# Mutating a nanobody against a bacterial SnoaL-like protein

The target is a bacterial SnoaL-like domain-containing protein.

Target sequence: MTSKTPAAEPNDLGKYFIERANAGDVDGLVALYEPDAVLAFPPGNLATGHAEIREVYEQFLAAAPVLTPGRQHPVLVSNDLALTASTLTTGEVAVEIARRQPDGTWLWTLDQPVLIP

Starting nanobody, numbered sequentially along the chain: EVQLVESGGGLVKPGGSLRLSCAASGFILYFYVMAWFRQAPGKEREFVSKIEFLELPEYADSVKGRFTISRDNAKNSLYLQMNSLRAEDTAVYYCARQKSGRSPGDYIWGQGTLVTVSS

The predicted pose of the binder on its target:
């Protein structure tokens, strides 16, 4: 079974991230991003595009992390862009920019999951 | 190949300080539970401190307030700052990586570095 349900709303992306990461689903994690998206993860590293993002998440998932959903903040939307943010259980903040796709669903184009390391 | 190489051990007087380093290779240190353990002569290896992805560091009661665990993602390295050292801190200190989040208590170990606290 593939976990590639598209995000109908911007905050679905963060929900799917937690679910797919805990399921070890690297394909499902990469599917949250636009093909040319930029991910700043781990701190100090930039991954550009699906291939580099996949490489980061393959190594992340090899550690078999268990993630707890954080508190999602209200989404800020302007035209086809949305700012999504979550405060994690440790108090750290993840911030992303999502873009509305032609089919009306959302994908991340910029992702800073550890804004304050 | 996963490797953990400790350094920074040595002889220090009581009340002194040392900083231990652990250079990691073969994996991204930030993604794993990383820990320091120690083993005094004739005793079992005991927990000192750990740090993990998006969690606050944990410390054994005997070292709280004196030791600080940290990491440097750019250098893929783990550190233990040891202040106000006591004779009871004398031990071989081991850097450890949990094998995975699904294998708690199961570690990959470094070779160890000796810390001697003596007058």
């Amino acid at each position: 079974m593939t976990s590639k349900t598209p995000a109908a709303e911007p905050n679905d992306l963060g929900k799917y991230f937690i679910e797919r990461a805990n399921a070890g689903d690297v394909d499902g994690l990469v599917a949250l991003y636009e093909p040319d998206a930029v991910l700043a993860f781990p701190p100090g590293n930039l991954a550009t595009g699906h291939a580099e993002i996949r490489e980061v998440y393959e190594q992340f998932l090899a550690a078999a992390p268990v993630l707890t959903p954080g508190r999602q903040h209200p989404v800020l939307v302007s035209n086809d862009l949305a700012l999504t943010a979550s405060t994690l259980t440790t108090g750290e903040v993840a911030v992303e920019i999502a873009r509305r796709q032609p089919d009306g669903t959302w994908l991340w184009t910029l992702d800073q999951p550890v804004l304050i390391p | 190949e996963v490797q953990l190489v400790e350094s920074g051990g040595g002889l220090v007087k009581p009340g002194g300080s040392l900083r231990l380093s652990c250079a990691a290779s073969g994996f991204i240190l930030y993604f794993y539970v990383m820990a320091w353990f120690r083993q005094a002569p004739g005793k079992e290896r005991e927990f000192v401190s750990k740090i993990e992805f998006l969690e606050l560091p944990e410390y054994a009661d005997s070292v709280k307030g004196r030791f600080t665990i940290s990491r440097d993602n750019a250098k893929n390295s783990l550190y233990l700052q040891m202040n106000s050292l006591r004779a009871e801190d004398t031990a071989v200190y081991y850097c450890a990586r949990q094998k995975s989040g699904r294998s708690p208590g199961d570690y990959i170990w470094g070779q160890g570095t000796l810390v001697t606290v003596s007058s």

Every structure and outcome here is a computed prediction, not a laboratory measurement.

## Mutant 1: positions 30 and 54

The nanobody gets asparagine in place of Tyr30 and arginine in place of Leu54. Tyr30, in CDR1, lies against the target's Phe41, Pro42 and Pro43. Leu54, in CDR2, touches target Leu88 and Glu92, and its backbone hydrogen-bonds to Thr90.

Predicted affinity falls sharply, so the starting sequence remains the working design. No reliable pose emerges. Losing the ring, adding a charge or both could be responsible.

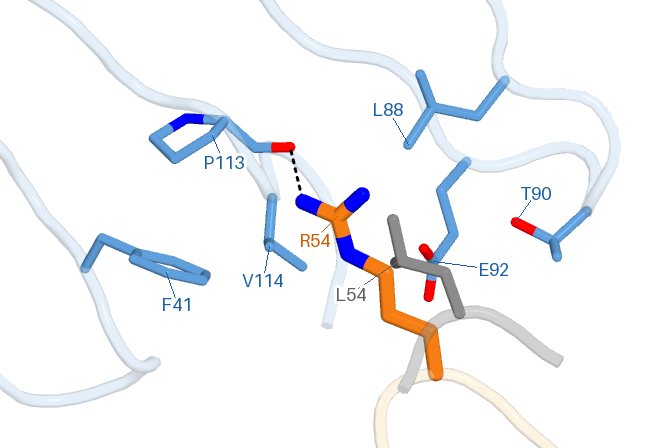
Arginine (orange) in place of Leu54 (gray), with target residues including Leu88, Thr90 and Glu92 in blue. Throughout, dashed lines are the polar contacts of just the one model drawn; a bond that most other predictions lack is treated as absent in the text.

## Mutant 2: positions 32 and 53

Leucine goes in place of Tyr32, which touches target Ala63, and tyrosine in place of Phe53, which meets target Phe41, Phe60 and Leu67.

The calculation disfavors the pair, and it is dropped. Leu32 still reaches Ala63, but Tyr53 loses Leu67. Binder Phe31 gains target Val56, while other contacts disappear, including the backbone hydrogen bond from binder Gly101 to Ala63. A hydroxyl may be unwelcome in the greasy patch around position 53.

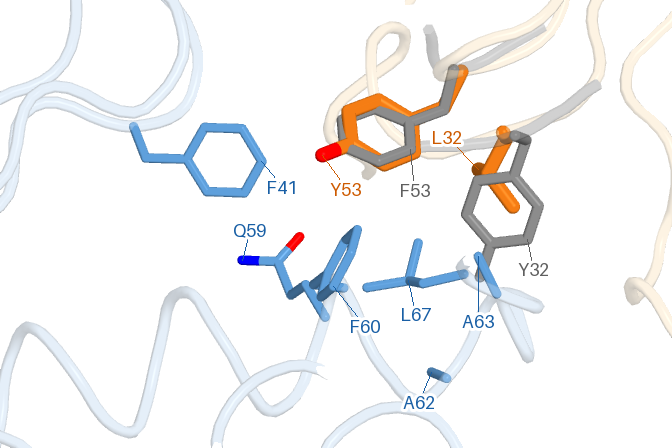
Tyrosine in place of Phe53 and leucine in place of Tyr32, with target Phe41, Phe60, Ala63 and Leu67.

## Mutant 3: positions 30 and 31

Asparagine in place of Tyr30 now comes with tyrosine in place of Phe31. Both original rings rest on target Phe41 and Pro42, with Tyr30 extending to Pro43 and Phe31 to Gln59 and Phe60.

This is computed to be strongly unfavorable, and neither mutation stays. The nanobody cannot be placed with confidence. Asn30 is a suspect, being shared with the first mutant, though its effect is not isolated.

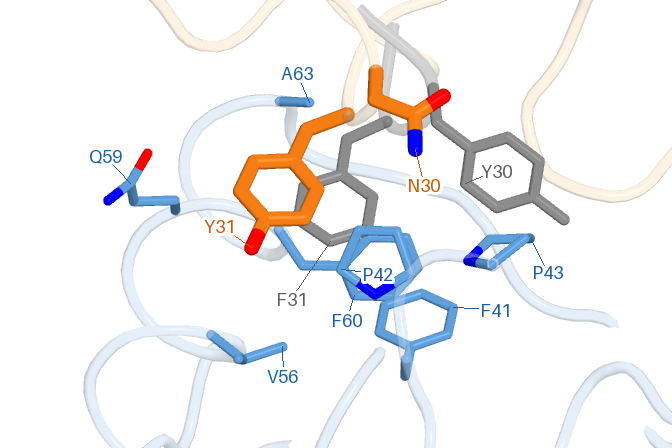
Tyrosine in place of Phe31 and asparagine in place of Tyr30, with target Phe41, Pro42, Pro43 and Phe60.

## Mutant 4: positions 54 and 100

This mutant has glutamine in place of Leu54 and, in CDR3, threonine in place of Ser100. The leucine contacts target Leu88, Thr90 and Glu92, while the serine only grazes Ala63 and Ala64.

Predicted affinity rises, and both mutations enter the working design. Gln54 keeps only Leu88, but Thr100 settles against Ala64. Binder Arg102 gains hydrogen bonds to the target backbone at Ala64 and Pro65, plus contact with Val66. Threonine's extra methyl may help seat CDR3, although either mutation could contribute.

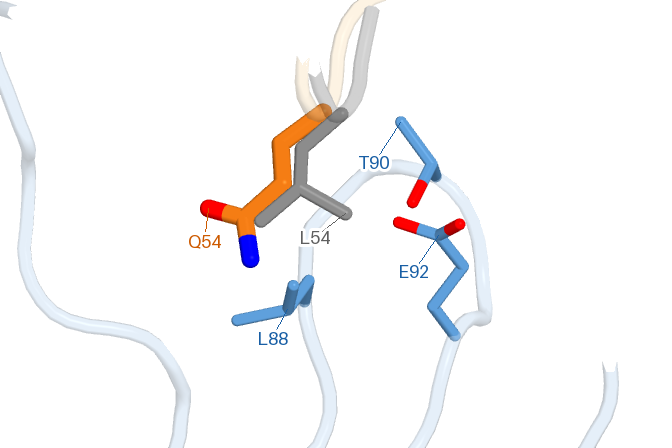
Glutamine in place of Leu54, with target Leu88, Thr90 and Glu92.

## Mutant 5: positions 53 and 100

Tyrosine appears in place of both Phe53, which now touches target Phe41 and Phe60, and Thr100, which touches Ala64.

The mutant is inferior by the score and is set aside. It adopts another pose, with Tyr53 on target Pro42 and Asn45, and Tyr100 on Pro43 and Pro117. The larger side chains may fit poorly in the earlier arrangement.

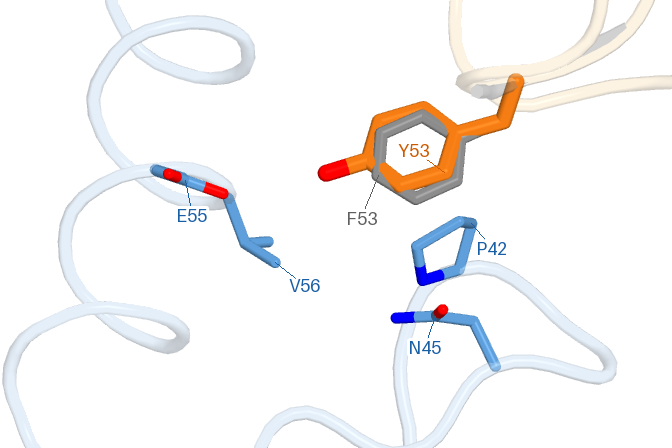
Tyrosine in place of Phe53 near target Pro42 and Asn45, with the previous binder overlaid on the mutant's pose.

## Mutant 6: positions 28 and 101

The mutations are glutamine in place of Ile28, which leans on target Gln59, and tyrosine in place of Gly101, which bonds backbone to backbone with target Ala63.

The predicted effect is strongly negative, leaving the working design as it is. Without a trustworthy pose, contacts cannot tell whether added polarity at 28 or added bulk at 101 is responsible.

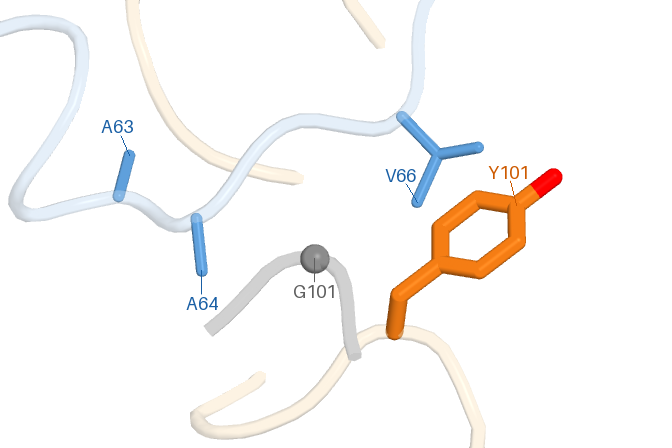
Tyrosine in place of Gly101, overlaid on the working design's pose beside target Ala63, Ala64 and Val66.

## Mutant 7: positions 31 and 32

CDR1 takes leucine in place of Phe31 and isoleucine in place of Tyr32. Phe31 sits among target Phe41, Pro42, Gln59 and Phe60, and Tyr32 covers Ala63.

The calculation heavily disfavors this mutant, which is discarded. It yields no dependable pose. Both replacements are hydrophobic, so greasiness alone seems insufficient, and the flat shape of one or both rings may matter.

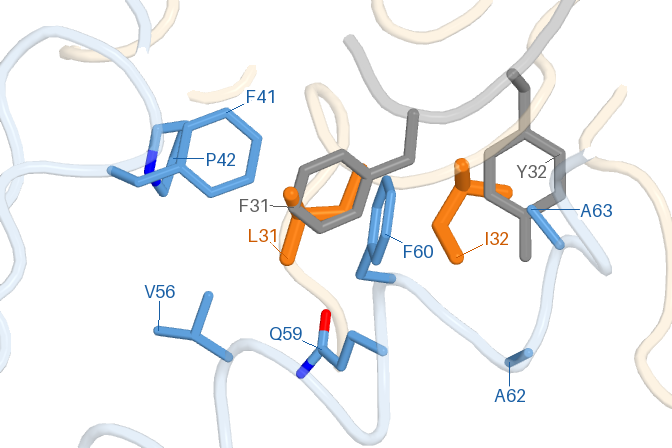
Leucine in place of Phe31 and isoleucine in place of Tyr32, with target Phe41, Pro42, Phe60 and Ala63.

## Mutant 8: positions 53 and 54

CDR2 takes methionine in place of Phe53, which contacts target Phe41 and Phe60, and glycine in place of Gln54, which contacts Leu88.

Predicted affinity is about level, and the working design stands. Met53 keeps the ring's partners, while Gly54 trades Leu88 for a backbone hydrogen bond to target Thr90. Position 53 apparently can manage with a nonpolar side chain that is not aromatic.

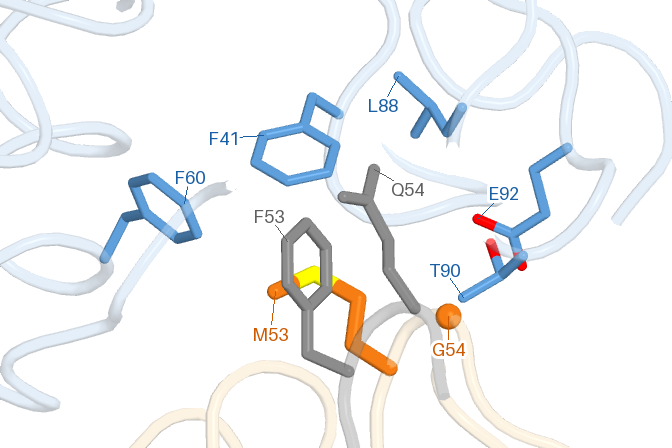
Methionine in place of Phe53 and glycine in place of Gln54, with target Phe41, Phe60, Leu88 and Thr90.

## Mutant 9: positions 54 and 101

Glycine in place of Gln54 is paired with tyrosine in place of Gly101. The original residues touch target Leu88 and hydrogen-bond to Ala63, respectively.

The predicted effect is roughly neutral, and neither is adopted. Gly54's backbone bonds to target Thr90 and Glu92, and Tyr101 keeps the Ala63 bond while reaching Pro65. Binder Thr100 gains Ala63, but Phe53 loses target Phe60. Since Tyr101 can be accommodated, suspicion for mutant 6 shifts toward the loss of Ile28.

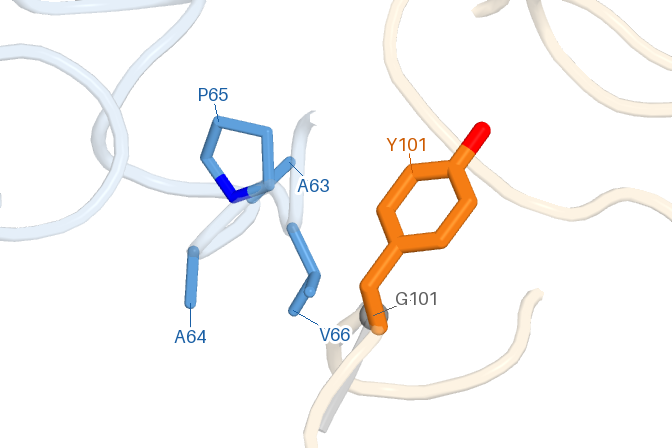
Tyrosine in place of Gly101, with target Ala63, Ala64, Pro65 and Val66.

## Mutant 10: positions 53 and 102

Here tryptophan stands in place of Phe53, and tyrosine in place of Arg102. Phe53 meets target Phe41 and Phe60. Arg102 hydrogen-bonds to the target backbone at Asn22, Ala64 and Pro65, and lies along Ala64 and Val66.

Predicted affinity falls steeply, and both are rejected. No convincing pose is found. Tyrosine cannot reproduce arginine's spread of hydrogen-bond donors, and tryptophan may be too large, so either could be at fault.

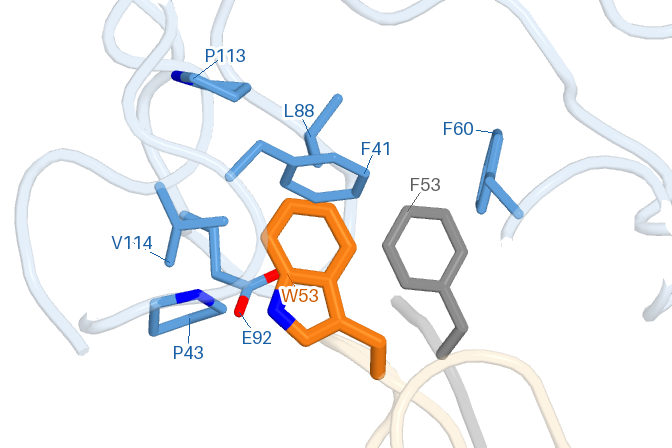
Tryptophan in place of Phe53, overlaid on the working design's pose near target Phe41, Phe60 and Leu88.

## Mutant 11: positions 31 and 100

Valine goes in place of Phe31, the ring between target Phe41, Pro42, Gln59 and Phe60. Tryptophan goes in place of Thr100, which rests on target Ala64.

By the score, the result is far inferior and is not kept. Its placement is uncertain. Valine may be too short to span the ring's site, and tryptophan may crowd CDR3.

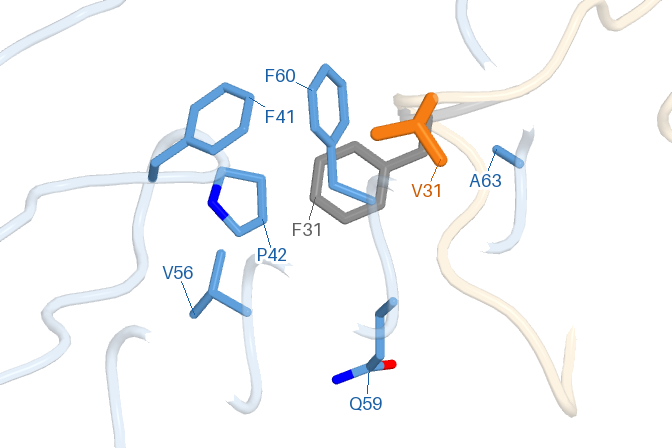
Valine in place of Phe31, overlaid on the working design's pose with target Phe41, Pro42, Gln59 and Phe60.

## Mutant 12: positions 31 and 54

This mutant carries isoleucine in place of Phe31, which bridges the target's Phe41 and Phe60 regions, and valine in place of Gln54, which touches target Leu88.

The combination is computed to be very unfavorable and is abandoned, again without a credible pose. Position 54 has accepted quite different residues, making the missing Phe31 ring the likelier cause.

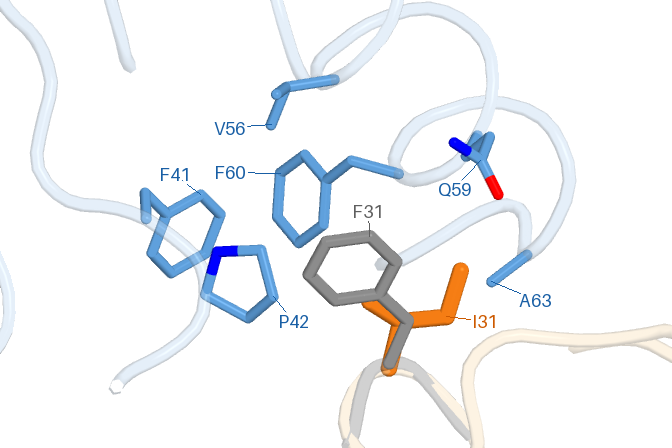
Isoleucine in place of Phe31, overlaid on the working design's pose with target Phe41, Pro42, Gln59 and Phe60.

## Mutant 13: positions 55 and 101

Serine comes in place of Glu55, which just brushes target Thr90, and alanine in place of Gly101, the backbone partner of target Ala63.

The calculation favors the pair, and the working design takes both. Ser55 remains peripheral, Ala101 preserves the hydrogen bond, and binder Thr100 gains contact with Ala63. Alanine may steady the loop, or removing a negative charge may help, but these modest contact changes do not settle the reason.

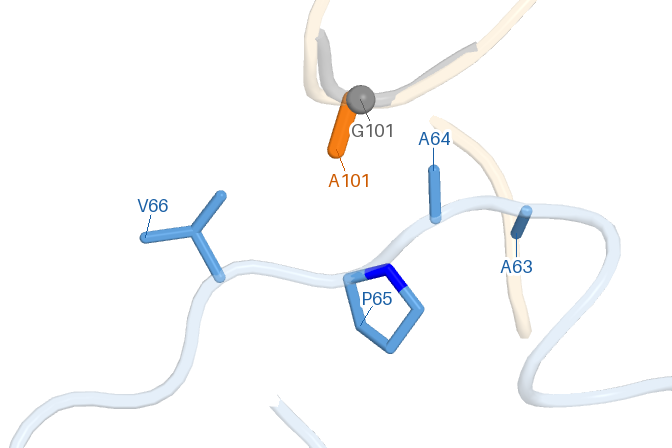
Alanine in place of Gly101, with target Ala63, Ala64, Pro65 and Val66.

## Mutant 14: positions 30 and 31

The nanobody gets phenylalanine in place of Tyr30 and leucine in place of Phe31. Both old residues touch target Phe41 and Pro42, with Tyr30 also on Pro43 and Phe31 on Gln59 and Phe60.

The predicted effect is large and negative, so both originals stay. Each replacement loses Pro42 while retaining its other partners. Proline stacks well against aromatic rings, and this one may need the original pair around it.

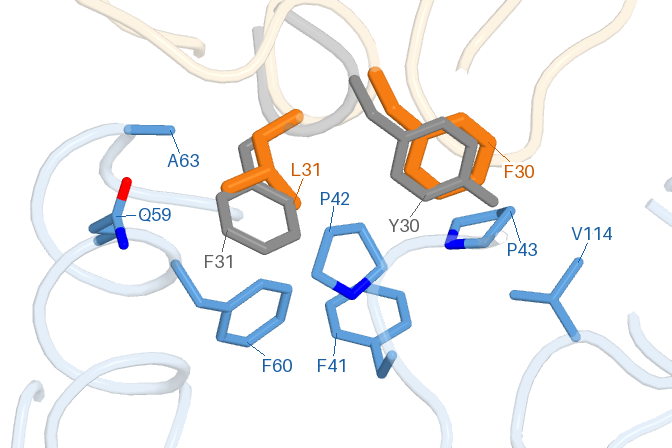
Leucine in place of Phe31 and phenylalanine in place of Tyr30, with target Phe41, Pro42, Pro43 and Phe60.

## Mutant 15: positions 53 and 56

Isoleucine goes in place of Phe53, currently against target Phe41, Phe60 and Leu67. Histidine goes in place of Leu56, which scarcely reaches target Thr90.

This mutant is superior by the score and becomes the working design. Ile53 retains only Phe60, but His56 rests on Thr90. Binder Gln54 now touches Leu67 and hydrogen-bonds to the backbone of target Thr68. A smaller residue at 53 may let its neighbors approach, though histidine could share the credit.

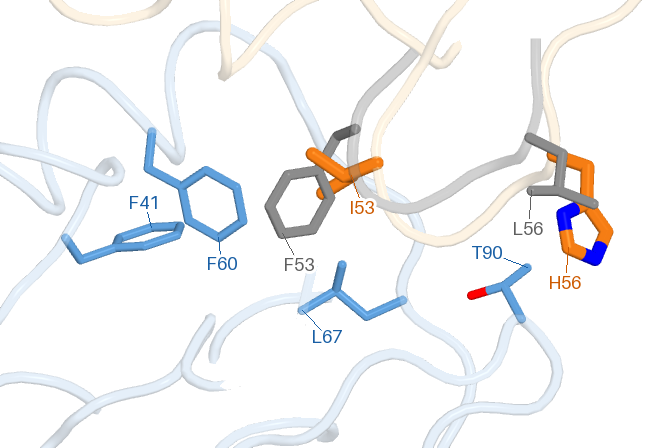
Isoleucine in place of Phe53 and histidine in place of Leu56, with target Phe41, Phe60, Leu67 and Thr90.

## Mutant 16: positions 30 and 100

The mutations are leucine in place of Tyr30, which covers target Phe41 through Pro43, and tyrosine in place of Thr100, which contacts Ala63 and Ala64.

Predicted affinity falls a long way, and neither is retained. The pose changes, putting Leu30 on target Phe60 and Ala63, and Tyr100 on Pro117. Tyr100 also accompanies a changed pose in mutant 5, suggesting that a large ring does not fit beside the target's alanines.

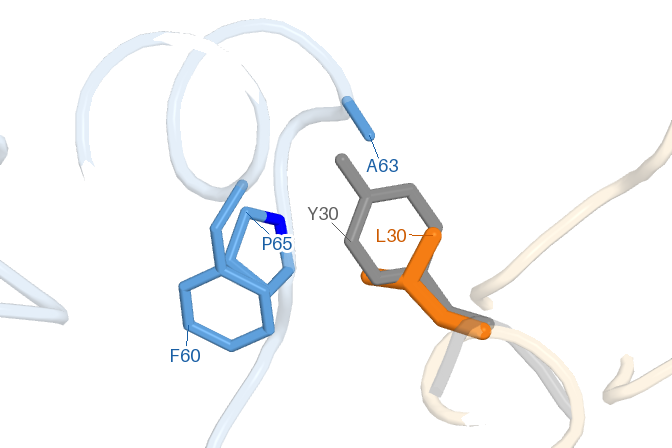
Leucine in place of Tyr30 near target Phe60, Ala63 and Pro65, with the previous binder overlaid on the mutant's pose.

## The resulting design

The best design is mutant 15, with predicted affinity far above that of the start. It carries Gln54 and Thr100 from mutant 4, Ser55 and Ala101 from mutant 13, and its own Ile53 and His56.

Final sequence: EVQLVESGGGLVKPGGSLRLSCAASGFILYFYVMAWFRQAPGKEREFVSKIEIQSHPEYADSVKGRFTISRDNAKNSLYLQMNSLRAEDTAVYYCARQKTARSPGDYIWGQGTLVTVSS

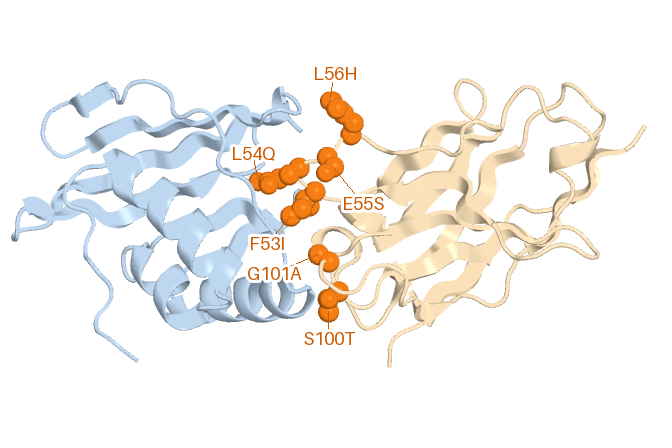
The final complex, with the target pale blue, the binder pale orange and the mutated side chains as orange spheres.

## What this target wants from a binder

Every mutant changes two residues, so preferences at single positions are inferences.

In CDR1, the predictions favor keeping aromatic Tyr30 and Phe31 against target Phe41 and Pro42, with Phe31 also reaching Phe60. Every mutant altering either fares much worse. The flanking Ile28 and Tyr32 also appear worth keeping.

CDR2 is more adaptable. The calculations favor a medium-sized nonpolar residue at 53 against target Phe60, glutamine at 54 to reach the Thr68 backbone, and histidine at 56 against Thr90. Mutants with tyrosine or tryptophan at 53 are disfavored.

In CDR3, the predictions favor compact Thr100 and Ala101 beside target Ala63 and Ala64, with Arg102 donating hydrogen bonds to the target backbone. Position 101 bonds through its own backbone and can accommodate a larger side chain. The changes to avoid here appear to be bulky rings at 100 and loss of the arginine at 102.